Side-chain swaps in a nanobody against the toxin RelE

An arginine projecting from a strand of RelE, the toxin of a bacterial addiction module, lay against the CDR3 loop of the starting nanobody. Further arginines stood nearby, beside a stretch of leucine, valine and alanine side chains.

Target sequence: MFTVEYSKPARKALKAMPRNSAKLIFEKIEALAVDPFAANNNVRKLTQHPGYRLRVGDWRVVYLVQEEALLIAVVRIASRGDVYQ

Starting binder sequence: EVQLVESGGGLVQPGGSLRLSCAASGFTFSEYFMYWVRQAPGKGLEWVATILRKPSNKYYVDSVKGRFTISRDNAKKSLYLQMNSLRAEDTAVYYCARERDDPSDTDVETLGSLYRGQGTLVTVSS

Backbone model:
């Protein structure tokens, strides 16, 4: 089981979002931490970043995986909402 | 004002070593994941290494594992990259970087979303 660490921006995002969204994101990240390489249609390896993206509803969770340390580092959490307006 | 100032770059022969430094100010350095990224001439940004809040938690791109060491000194608000066994392909501008705090989503899935310093040039050539 992987240990999860959250960056300061990720922690700020979780604190600022609706509580039900944060709860769902925590649940999905905990499930990811059991086996981050299990098949998951909401996970994609990023091409212009060293990490992965987990989609949770309208949210994107960007994270790094270090297998040797059994560590997931959540670097950003961002909404798909009005970011392009 | 957030500032990241890199230093220690220069010209070195293949097989040589350099130590890069980054002085951070304007933010609570110890609370941020810190990065080294680099940009070779004519290329996009490449991630090199990341260090988490706990300095023992480190990540490297495969091409530098065993040759480069990232470290931090939270008391001095400083980030370091020890580069050994340098190769021509390591030639690049090296940037110290951290995650942005703002909710901007433009480049969240790329290295472009990182806040970077001016960079320091490393040239590995005979």

All structures and outcomes described here were computed, and none was measured experimentally. Residues are numbered sequentially along each chain, not by an antibody convention. Each variant was compared with its parent, the best design at that point.

(1) The E109Y, T110S variant showed no predicted gain or loss in binding and was set aside. In CDR3, binder E109 had touched target L46 and formed a salt bridge with R60. The tyrosine gave up the charge but spread across target L46, R53, R60, V62 and Y84, which may have compensated. Binder S110 only grazed target Q48, where the threonine had rested.

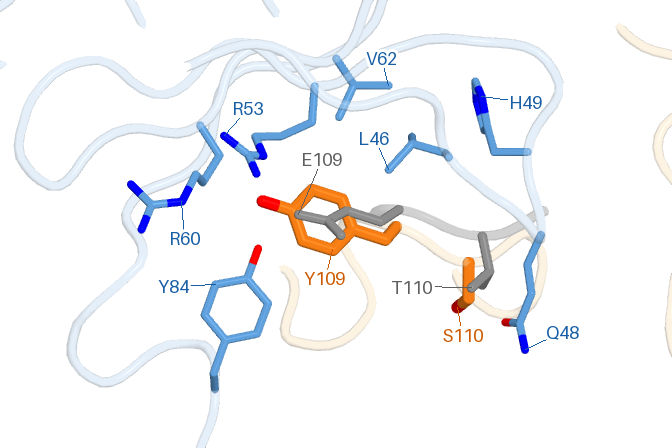
Swaps E109Y and T110S, with old side chains in gray, new ones in orange and target residues, including L46, Q48 and R60, in blue. Throughout, dashed lines are the polar contacts of just the one model drawn; the discussion ignores those that don't recur across predictions.

(2) Following E99P, predicted binding was essentially unaltered, and the parent was retained. Proline at this CDR3 position lay against target V75 and R76 as glutamate had, while binder Y35 gained contact with target H49 and P50. The negative charge therefore seemed dispensable, despite the neighboring arginine.

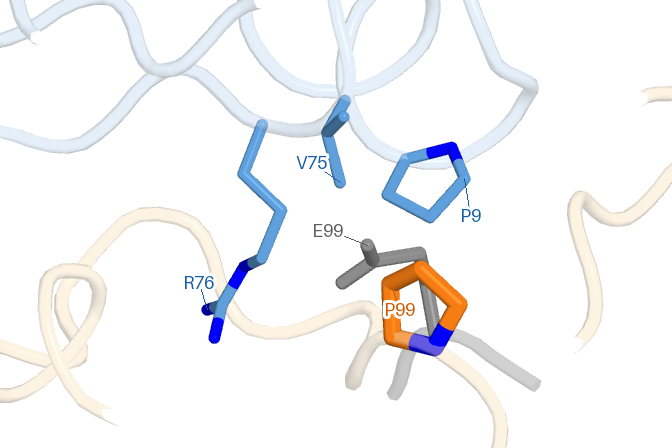
Swap E99P with target P9, V75 and R76.

(3) In this binder, E99L with L111V did not appreciably alter predicted binding, and neither was kept. Binder L99 touched target V75 but no longer R76. Further along CDR3, V111 rested on target H49 in place of the leucine's backbone hydrogen bond to Q48. New contacts, including binder W47 with target H49, may have offset these losses.

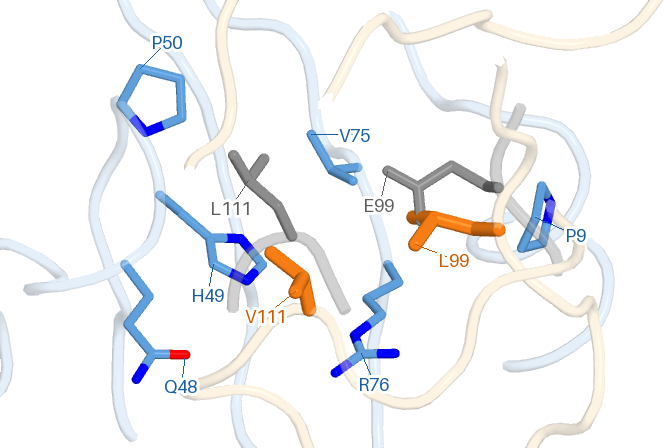
Swaps E99L and L111V with target Q48, H49, V75 and R76.

(4) Together, S104Y and V108Y were predicted to leave the binder holding the target about as tightly, so the parent stood. Binder position 104 went from no stable contact to marginal ones. Binder Y108 kept the valine's contacts with target V62 and A78 but leaned on R60 instead of R76, apparently an even exchange.

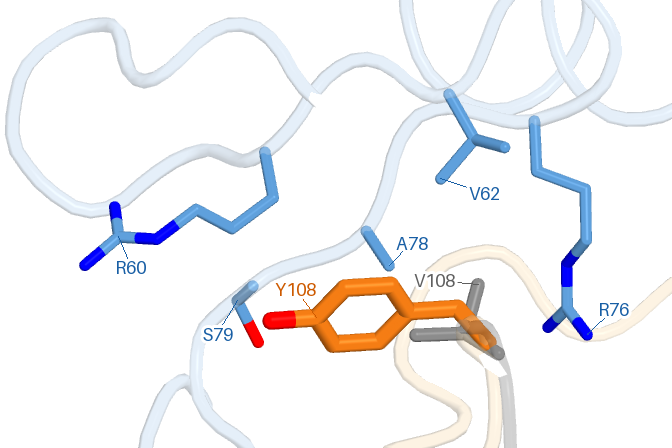
Swap V108Y with target R60, V62, R76 and A78.

(5) When F33K was made, predicted binding went down sharply, and the swap was rejected. In CDR1, binder F33 had covered target E5, S7, A73 and V75. The variant could not be placed reliably on the target, so its contacts were unknown. A flexible, charged lysine was presumably a poor substitute for a flat ring on this partly nonpolar patch.

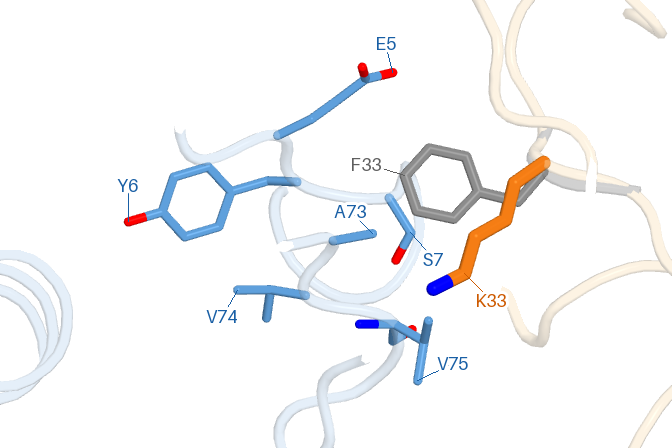
Swap F33K, laid onto the parent's pose, with target E5, S7, A73 and V75.

(6) The N57W variant brought neither gain nor loss in modelled binding and was not kept. Binder N57, in CDR2, had touched target L71, and tryptophan reached E5 as well. The larger surface seemed to offer little at this spot.

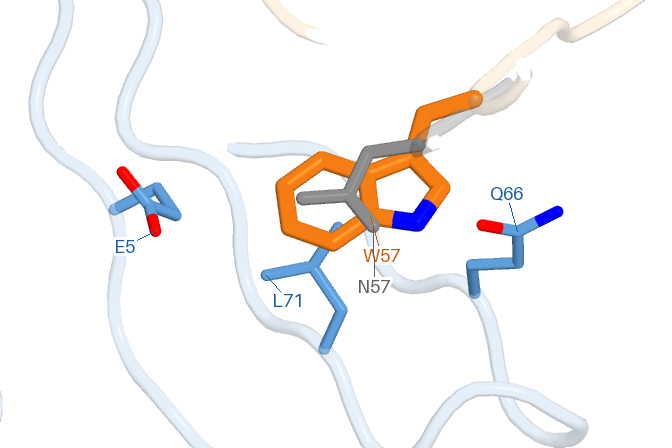
Swap N57W with target E5, Q66 and L71.

(7) Following D102E and V108Y, predicted binding was enhanced, and this variant became the parent. Binder D102 had only brushed target R76, whereas the longer glutamate formed a salt bridge with K12. Binder Y108 lay on target R60 and A78, and binder residues 108, 110 and 113 gained hydrogen bonds to target R76. Since V108Y had brought no gain in variant 4, the salt bridge was a plausible cause, although neither swap was tested alone.

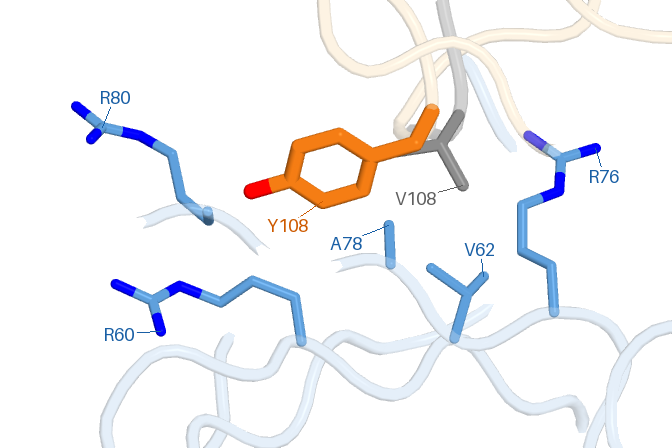
Swap V108Y with target R60, R76 and A78.

(8) In this binder, R53N with L114K greatly reduced predicted binding, and both were dropped. Binder R53, in CDR2, had sat near the like-charged target R11, and binder L114 had grazed target R76. Neither replacement held a stable contact. Any relief of repulsion may have been outweighed by losses nearby: binder E31 lost its salt bridge to target R11, and binder F33 and L52 parted from target E5 and L71, respectively.

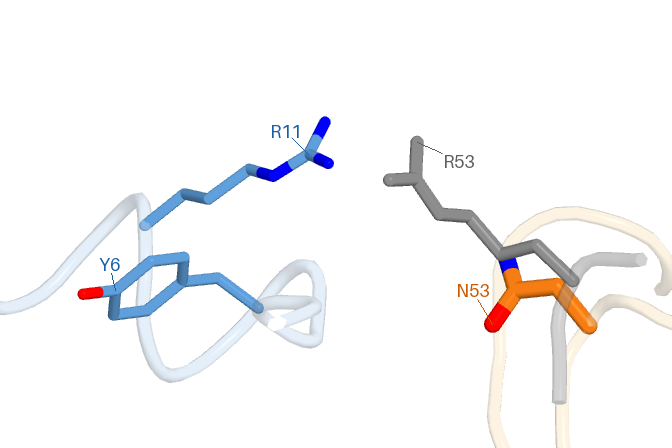
Swap R53N with target Y6 and R11.

(9) R53Y and D107K were predicted to leave the binder attached less tightly and were discarded. Binder Y53 made hydrogen bonds to target R11 and the backbone of Y6 and K8, yet binder E31 again lost its salt bridge. Binder K107 lacked the aspartate's faint contact with target R76. Either the broken bridge or the charge reversal near a basic surface could have outweighed the new bonds.

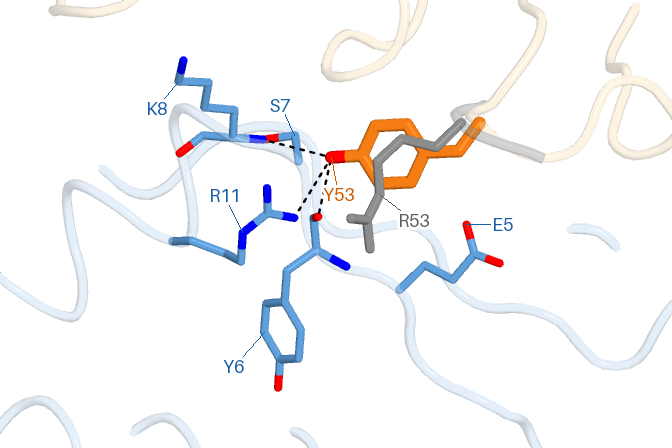
Swap R53Y with target Y6, S7, K8 and R11.

(10) When Y32R and R53H were made, predicted binding went down, and the parent was retained. In CDR1, binder Y32 had rested on target K8 and P9. Arginine kept only the K8 contact and put a positive charge beside it, which was probably unfavorable. Binder H53 scarcely reached target E5 and Y6, and the bridge from binder E31 to target R11 was lost, so either swap could have contributed.

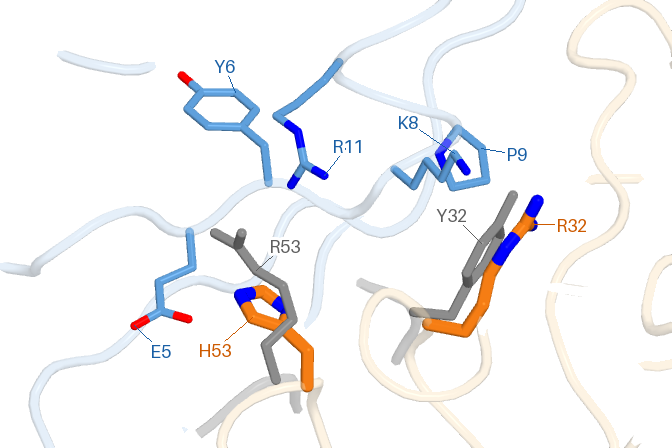
Swaps Y32R and R53H with target E5, Y6, K8, P9 and R11.

(11) The R100W, D101Y variant was predicted to bind far worse and was dropped. Both CDR3 positions skirted the target near P9, before and after, so their own contacts did not explain the result. Elsewhere, binder Y108 and L111 lost backbone hydrogen bonds to target R76 and Q48, suggesting that the two bulky rings had shifted the loop.

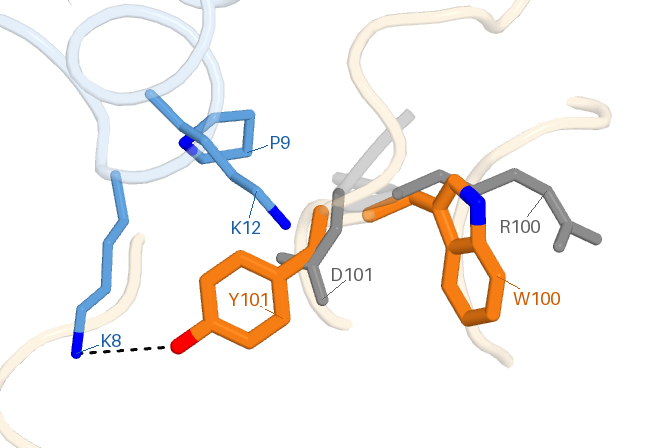
Swaps R100W and D101Y with target K8, P9 and K12.

(12) Following R100K and Y108V, computed binding was enhanced, giving a new parent that kept E102 and restored the original valine. Binder R100 had hardly met the target, whereas K100 formed a backbone hydrogen bond to target R76. Binder V108 lost the tyrosine's hydrogen bond to that arginine but nestled against it, as did binder P103, and binder D105 paired with target R60. Although other polar contacts were lost, CDR3 appeared to have settled more favorably, an effect not assignable to either swap alone.

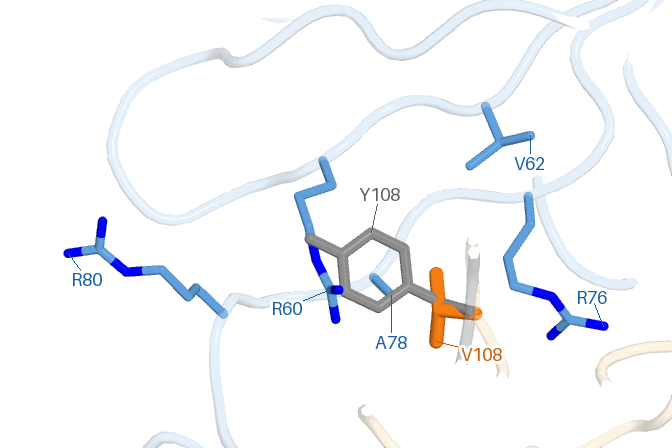
Swap Y108V with target R60, R76 and A78.

(13) In this binder, P103W with E109A strongly reduced predicted binding, and neither was carried forward. Binder W103 stayed against target R76, as proline had. Binder A109 kept target L46 but lost target R53 and the salt bridge to R60, while binder V108 came away from target R60 and R76. Lost bulk at 109, lost proline rigidity at 103, or both may have loosened the loop.

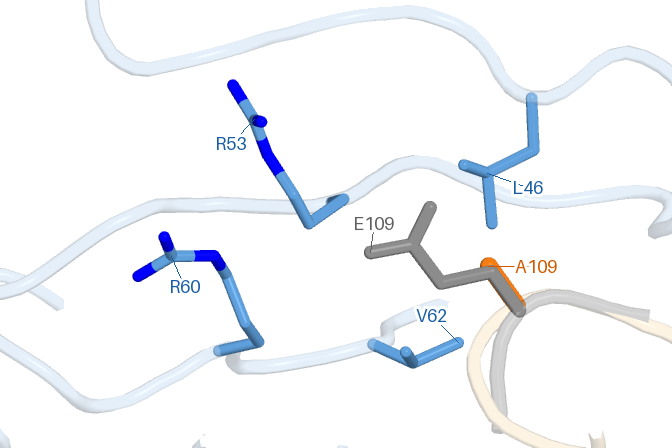
Swap E109A with target L46, R53, R60 and V62.

(14) Y59F was predicted to leave the binder gripping the target more tightly, and the variant became the parent. In CDR2, binder Y59 had lain against target L64, V65, Q66, L71 and A73, with a hydrogen bond to the L71 backbone. Phenylalanine kept the same neighbors without that bond. On this largely nonpolar patch, stripping water from the hydroxyl may have cost more than the bond returned.

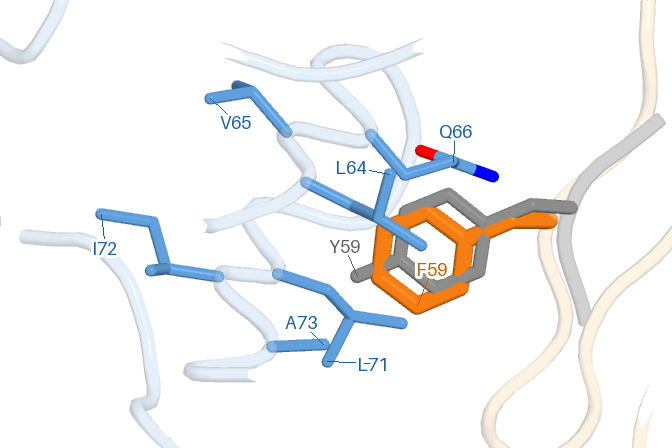
Swap Y59F with target L64, V65, Q66, L71 and A73.

(15) When R53K was made, predicted binding stayed about level, and the arginine was retained. Binder K53 remained near target R11 and added hydrogen bonds with target E5 and Y6, while binder E31 kept its salt bridge. A long, basic side chain thus seemed acceptable here despite the like charge nearby.

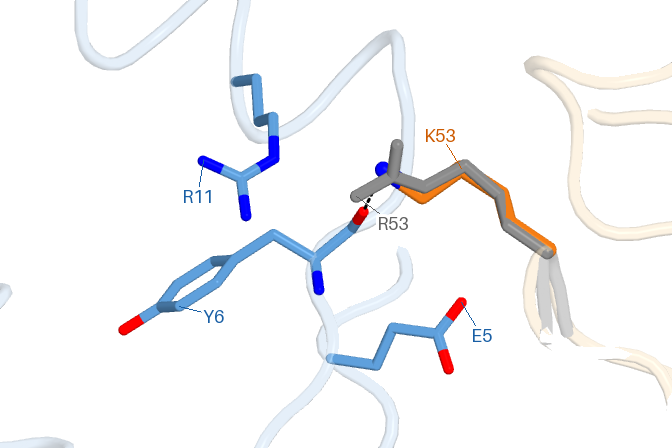
Swap R53K with target E5, Y6 and R11.

(16) The R53H, T110Y variant was dropped, with far worse predicted binding. Binder H53 lost the arginine's contact with target R11 and only skimmed E5 and Y6. Binder Y110 left target Q48 for H49, V62 and R76. Hydrogen bonds from binder N57 to target E5 and from binder K100 to target R76 also disappeared, suggesting that both CDR2 and CDR3 were disturbed.

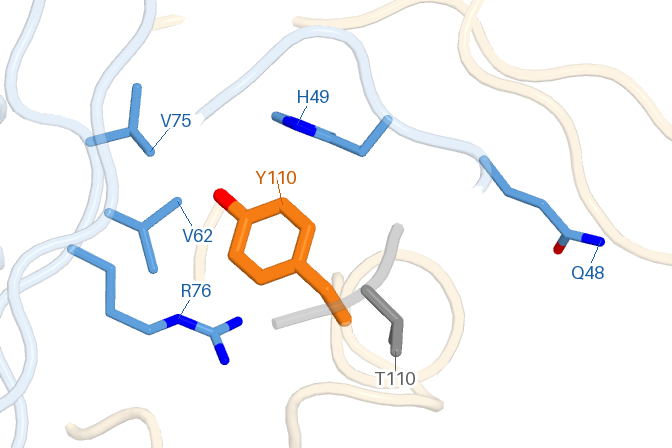
Swap T110Y with target Q48, H49, V62 and R76.

(17) Following E31D and E109L, predicted binding was essentially unaltered, and the parent stood. Binder D31 formed a salt bridge with target K8 instead of R11. Binder L109 gave up bridges to target R44 and R60 but still touched target L46 and R53. Taken with variants 1 and 13, this suggested that size mattered more than charge at 109, though each variant carried a second swap.

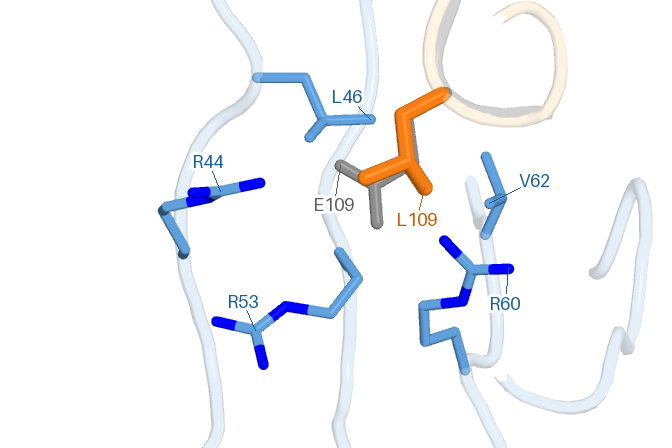
Swap E109L with target R44, L46, R53 and R60.

The best design was variant 14, which differed from the start by Y59F, R100K and D102E. It was predicted to bind far better than the starting nanobody, and its interface was modelled with confidence.

Final binder sequence: EVQLVESGGGLVQPGGSLRLSCAASGFTFSEYFMYWVRQAPGKGLEWVATILRKPSNKFYVDSVKGRFTISRDNAKKSLYLQMNSLRAEDTAVYYCAREKDEPSDTDVETLGSLYRGQGTLVTVSS

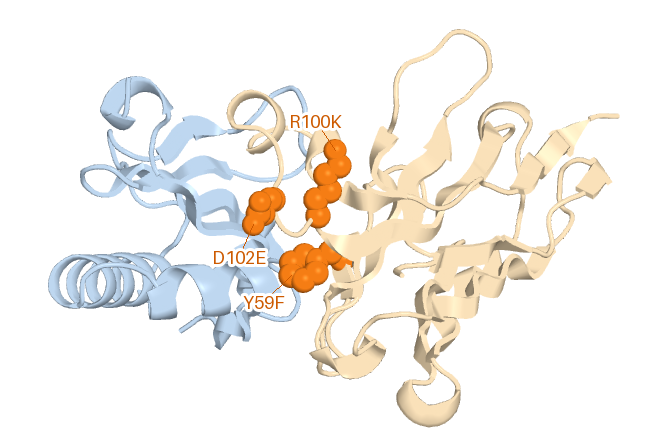
The final complex, with the target in pale blue, the binder in pale orange and the side chains that differ from the start as orange spheres.

Overall, the predictions favored nonpolar aromatic rings on the target's strands: binder F33 over target A73 and V75, and binder F59 against target L64 and L71. Both preferences rested on single swaps. Near target K8 and R11, the favored binder had an acid at 31, tyrosine at 32 and arginine or lysine at 53.

In CDR3, the predictions favored lysine at 100 and glutamate at 102, each introduced alongside another swap. The preferred loop gathered K100, P103 and V108 around target R76, paired D105 with target R60, and held T110 and L111 against target Q48. Binder position 109 appeared to need a sizeable side chain, though not necessarily an acid.

The clearest change to avoid in the binder was lysine at 33. Paired swaps also argued, less directly, against arginine at 32, against asparagine, tyrosine or histidine at 53, against alanine at 109 and lysine at 107 or 114, and against large rings at 100, 101, 103 or 110. Extra contacts alone were no guarantee of a predicted gain, particularly when existing salt bridges or backbone hydrogen bonds were lost in exchange.